# Tuning a minibinder against a bulb-type lectin domain

The target is a bulb-type lectin domain-containing protein from Planctomycetia, and the sequence here may cover just one domain. The binder is a helical protein of 64 residues.

Target sequence: MLRLDANNYAITIENDSDYSVGSADNVRQYDREIALDATSGYTTTSRHAITVFDGDRILTSVILLAGGGASGVHEHSAIVVDDTCFVAVGPYVVSLSIPTLEMRWSTESDSATCFGVYYAGRHELLISHGELEIAALRTDGRIVWSSGGADIFTNGFDLRDDAVRVRDWDNRDYWFDIKTGTENRG

Starting binder: MDFRYLFSEIQAEDLTEETVKRFKPQLIELKKNMKDQKLYRKLVKIFARRVGNPELVEEILNAK

The site is mostly loops. Binder helix 1 lies against the target's Y42, T43, G67 to A70, S111 and A112, along with the strand residues T45 and E108. Binder helices 3 and 4 meet a second patch that includes the target's E131, L132, D151, I152, W169 and D170.

All structures here are computed, and every effect on binding is a prediction drawn from them. Each candidate mutates the template, meaning the best design so far, and is compared with it.

## R4F and K45H

What happens when two positively charged binder side chains become rings?

Prediction: The modelled interaction gets much weaker. In the template, R4 forms salt bridges with the target's D37 and E108, and K45 with its D151 and D170. Phenylalanine is uncharged and histidine mostly so, which may leave these acids without partners. The candidate has no reliable pose, so its contacts cannot be read.

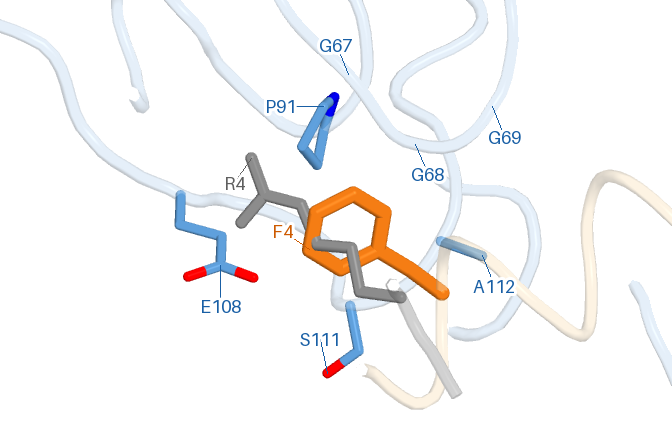
R4F near the target's G67, P91 and E108, with the old side chain in gray, the new one in orange and target residues in blue. Here and below, any dashes link polar atoms that lie close in one sampled model; a bond that most other predictions lack is treated as absent in the text.

## K45R and I46L

How do two conservative swaps in helix 3 fare?

Prediction: Predicted affinity decreases sharply. Binder R45 keeps both salt bridges but no longer rests on the target's I152. Binder L46 touches the target's E131 but gives up the contacts isoleucine makes with L132 and I152. Charge is preserved, so the likelier problem is shape. The template stays.

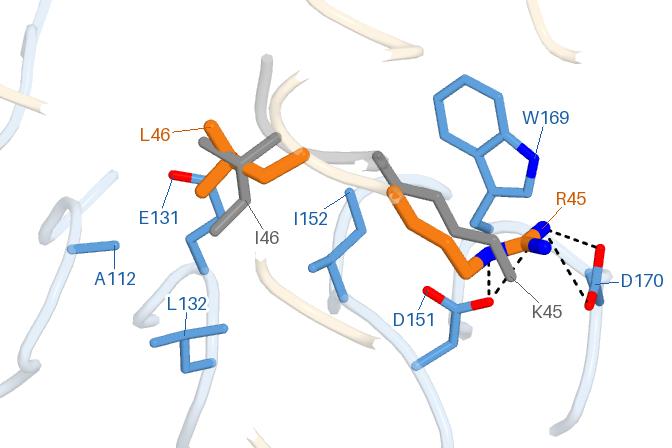
K45R and I46L beside the target's E131, L132, D151, I152 and W169.

## F3M and R4Y

What do methionine and tyrosine do near the start of helix 1?

Prediction: This pair is predicted to weaken binding greatly. Binder M3 drops the contact phenylalanine makes with the target's S111. Binder Y4 packs against the target's Y42 and hydrogen-bonds to D37, but a neutral hydroxyl is probably a poor substitute for arginine's salt bridges.

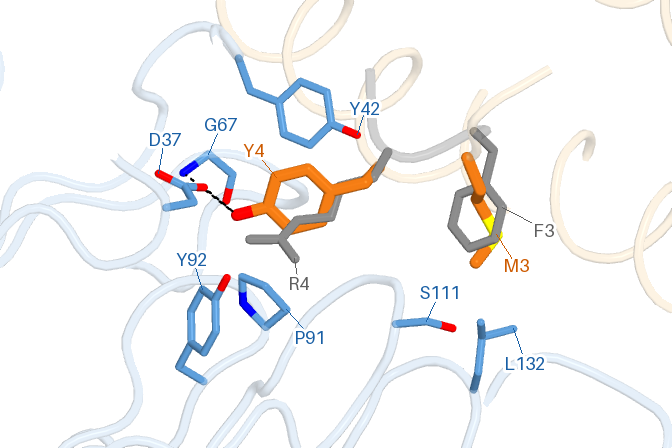
R4Y and F3M with the target's D37, Y42 and S111.

## K42Y and K45F

Can aromatic rings stand in for two helix 3 lysines?

Prediction: Predicted binding is weaker. The binder's new tyrosine keeps lysine's contact with the target's L132 and its hydrogen bond to the G149 backbone, but loses D151 and I152. Binder F45 finds no lasting partner. Lysine offers a greasy stem with a charged tip, which plausibly suits this mixed hydrophobic and acidic patch.

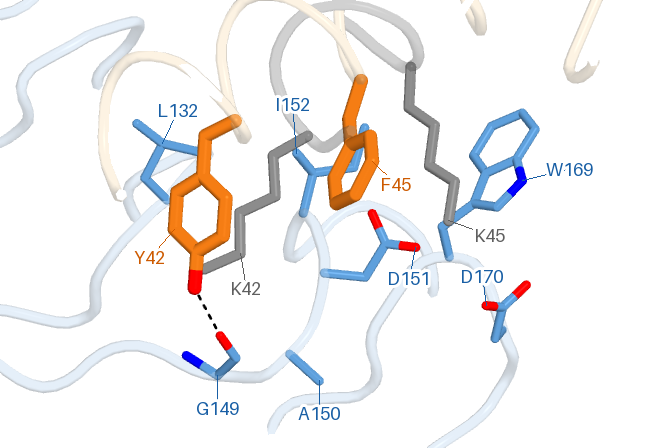
K42Y and K45F near the target's L132, G149, D151 and I152.

## S8E and P54G

What follows from a glutamate in helix 1 and a glycine in helix 4?

Prediction: These mutations are expected to hurt badly. Binder S8 hydrogen-bonds to the target's G68 backbone. E8 bonds to the target's Y42 instead, perhaps being too long to sit against the glycine loop. Binder G54 has no side chain to replace proline's packing against the target's W169.

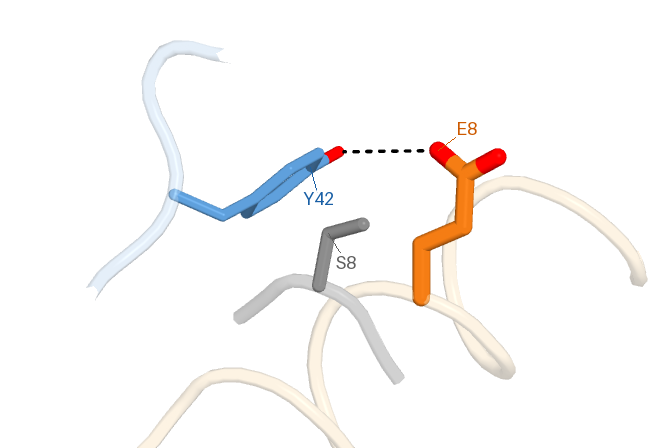
S8E beside the target's Y42, with the old binder laid onto the new pose.

## R4V and Y5L

How does helix 1 respond to two aliphatic side chains?

Prediction: The modelled interaction gets far weaker. Binder R4 and Y5 both lean on the target's Y42 and make polar contacts nearby. Neither V4 nor L5 holds on to the target, and the pose shifts. Shorter, nonpolar side chains apparently lack the reach and chemistry for this spot.

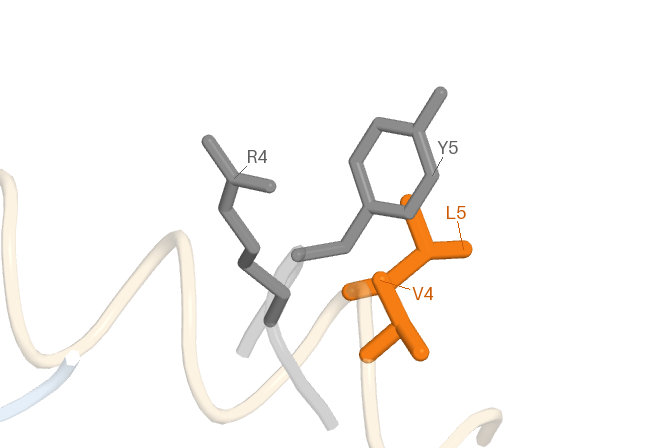
R4V and Y5L, with the old binder laid onto the new pose and no target residue close enough to draw.

## F7L and P54K

What about leucine at binder position 7 and lysine at 54?

Prediction: Predicted affinity increases. Binder F7 only grazes the target's T45 and G68, whereas L7 settles against G68, G69 and A112. These tiny residues leave backbone exposed, which a compact hydrophobic side chain may cover well. Binder K54 keeps proline's contact with the target's W169 and adds a salt bridge to D170.

Either mutation could supply the gain, which comes despite binder R4 losing its bridge to the target's D37. Both enter the template.

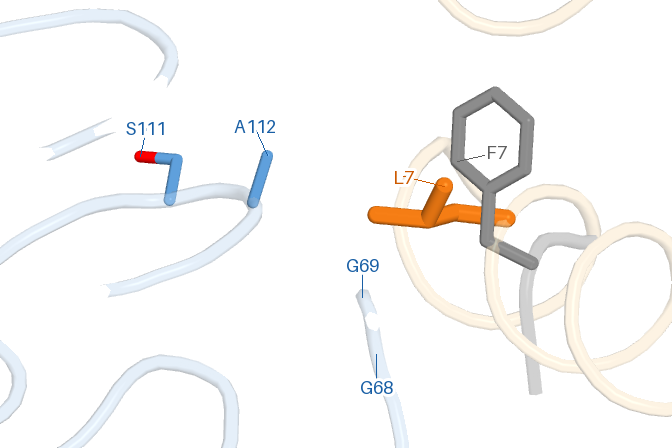
F7L against the target's G68, G69, S111 and A112.

## D2Y and Y5V

What happens when two binder residues touching the target's Y42 change together?

Prediction: Predicted binding is much weaker. Binder D2 hydrogen-bonds to that tyrosine, while Y2 makes no consistent contact. Binder V5 still packs against it, but L7 slips off the target's G68 and G69. The damage may therefore spread along the helix.

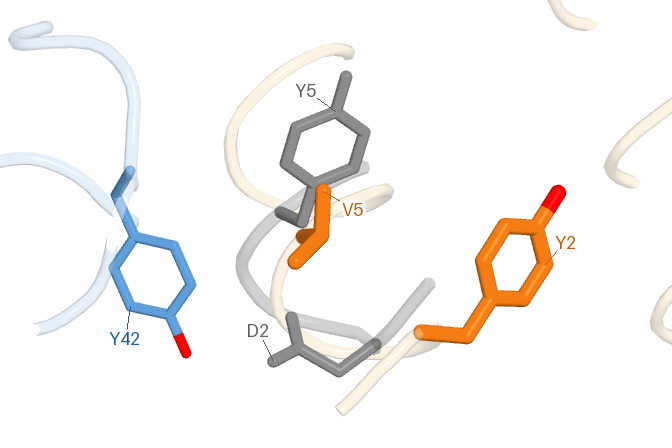
Y5V and D2Y around the target's Y42.

## D2N and E9Y

Does it matter if helix 1 gives up two negative charges?

Prediction: The pair is expected to hurt considerably. Binder N2 only brushes the target's Y42, losing aspartate's hydrogen bond. Binder Y9 leaves the interface, whereas E9 bonds to the target's T43. Carboxylates are good partners for hydroxyl groups, which may explain the cost.

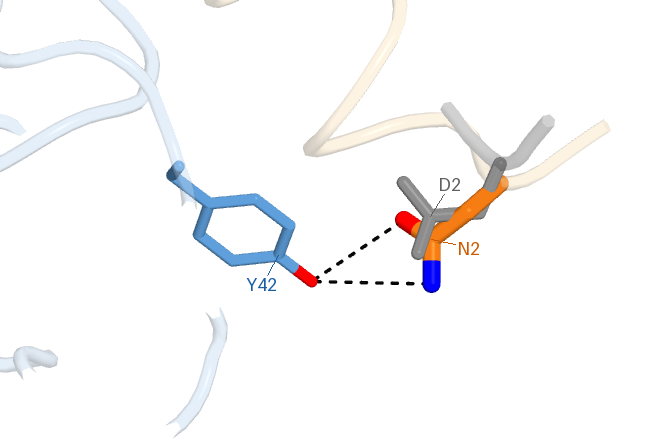
D2N next to the target's Y42.

## L7Q and K54L

What if binder position 7 turns polar and 54 turns hydrophobic?

Prediction: Predicted affinity decreases steeply. Binder Q7 still touches the target's A112 but loses leucine's packing on G68 and G69. Binder L54 stays against the target's W169 but cannot pair with D170. Each mutation removes contacts that arrived with F7L and P54K, so their shares of the loss remain unclear.

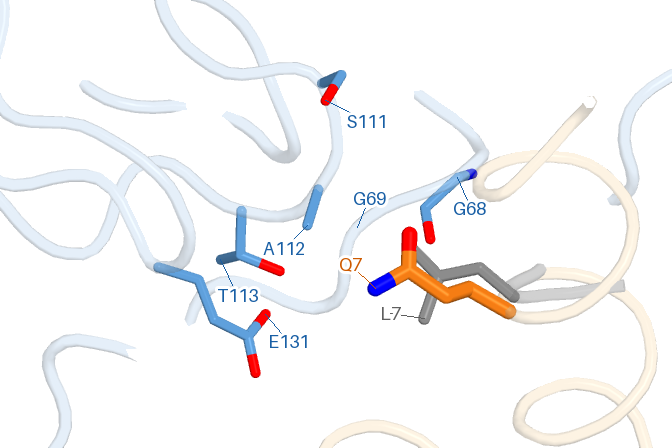
L7Q near the target's G68, G69 and A112.

## F3H and L7Y

How do histidine and tyrosine fare in helix 1?

Prediction: The modelled interaction gets substantially weaker. Binder F3 packs against the target's S111 and A112, while the smaller, more polar H3 hardly reaches S111. Binder Y7 touches the same residues as leucine, so its contacts reveal no fault. Farther away, binder K45 and A48 lose the target's W169, which suggests a less snug fit overall.

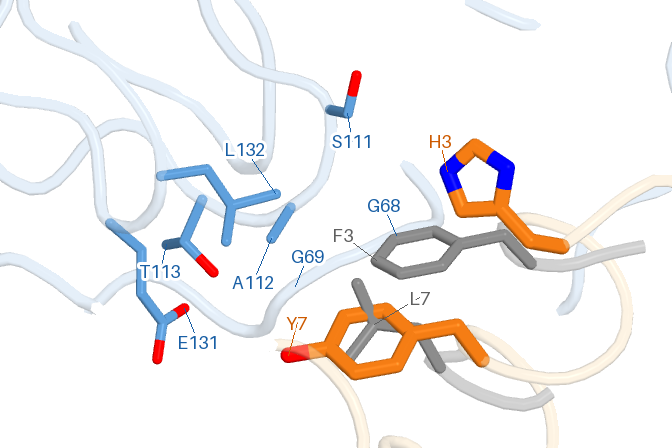
L7Y and F3H near the target's G68, G69, S111 and A112.

## S8F and K45F

What does a phenylalanine in each of helices 1 and 3 do?

Prediction: This candidate is predicted to weaken binding markedly. Binder F8 trades serine's hydrogen bond to the target's G68 backbone for packing against Y42. Binder F45 lies on the target's D151, I152 and W169, but without lysine's salt bridge. The pose shifts, possibly to accommodate the bulk, and binder R4 loses the target's Y42, P91 and S111.

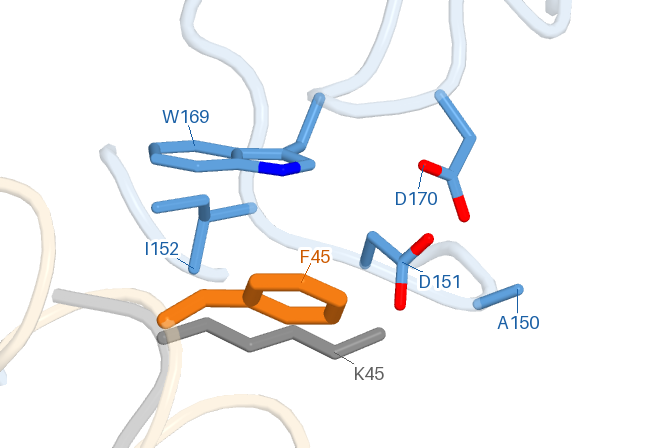
K45F among the target's D151, I152, W169 and D170.

## R4K and Q11A

What comes of trimming two side chains in helix 1?

Prediction: Predicted binding is stronger. Binder K4 keeps the salt bridge to the target's E108 and the packing on Y42, though it drops arginine's contacts with P91 and S111. Binder A11 still rests on the target's T45 and G69, without glutamine's hydrogen bond to the A70 backbone.

The contacts do not explain the gain, though the new pair preserves the positive charge and alanine favors helices. Both mutations join the template.

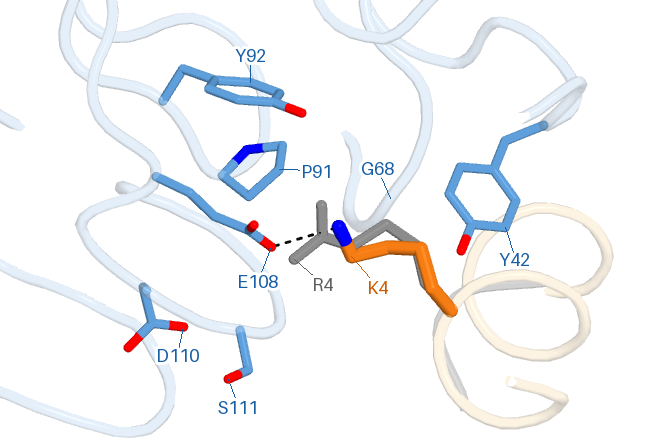
R4K beside the target's Y42, P91, E108 and S111.

## Y5Q and I46V

How do glutamine at binder position 5 and valine at 46 compare?

Prediction: Predicted affinity is essentially unchanged. Binder Q5 packs against the target's Y42, as tyrosine does, and adds hydrogen bonding to T43, while binder E9 loses its own bond to T43. Binder V46 keeps isoleucine's contacts with the target's E131 and I152, perhaps because both branch close to the backbone. Neither mutation is carried forward.

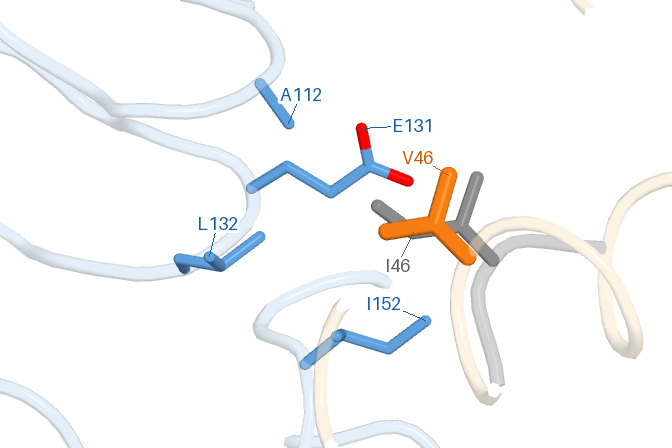
I46V near the target's E131, L132 and I152.

## L7Y and K54F

What do aromatic rings bring to binder positions 7 and 54?

Prediction: They are expected to hurt a great deal. Binder Y7 keeps leucine's contacts and adds hydrogen bonds to the target's T113 and E131. Binder F54 still packs against the target's W169, but loses lysine's bond to that residue's backbone and the salt bridge to D170. Those losses may outweigh the new bonds, although tyrosine's bulk could also contribute.

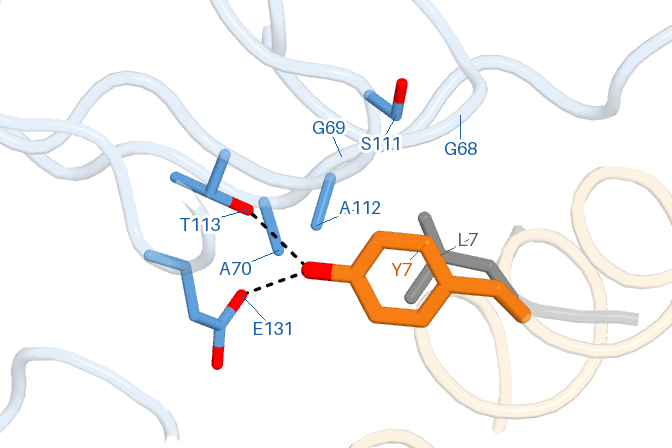
L7Y with the target's G68, G69, A112, T113 and E131.

## The final design

The best design carries R4K, F7L, Q11A and P54K. Its predicted binding is much stronger than that of the starting binder, and its interface is modelled with confidence.

Final binder: MDFKYLLSEIAAEDLTEETVKRFKPQLIELKKNMKDQKLYRKLVKIFARRVGNKELVEEILNAK

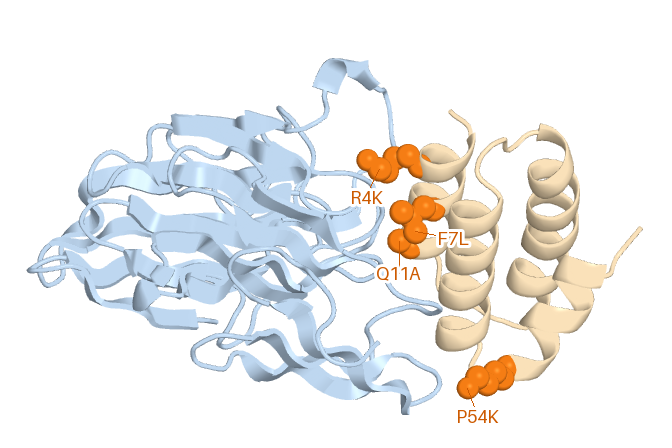
The whole final complex, with the target in pale blue, the binder in pale orange and the side chains that differ from the start as orange spheres.

## What this target wants

Mutations come in pairs here, so each preference is an inference.

On binder helix 1, the predictions favor a positive charge at position 4, lysine in the best design, to pair with the target's E108. They favor leucine at 7 and small residues at 8 and 11, against the target's G68 and G69. Binder F3 covers the target's S111, and E9 bonds to T43. Binder position 5 appears to accept tyrosine or glutamine against the target's Y42.

On binder helices 3 and 4, the predictions favor lysines at 42, 45 and 54. Their stems lie across the target's L132, I152 and W169, while K45 and K54 pair with D151 and D170. Isoleucine or valine suits binder position 46, and A48 and R49 add packing against the target's W169.

The predictions argue against uncharged replacements for binder K4, K45 and K54, larger residues at 8, glutamine or tyrosine at 7, and replacing D2 or F3. Even similar side chains call for care, since K45R with I46L keeps the charge yet greatly weakens predicted binding.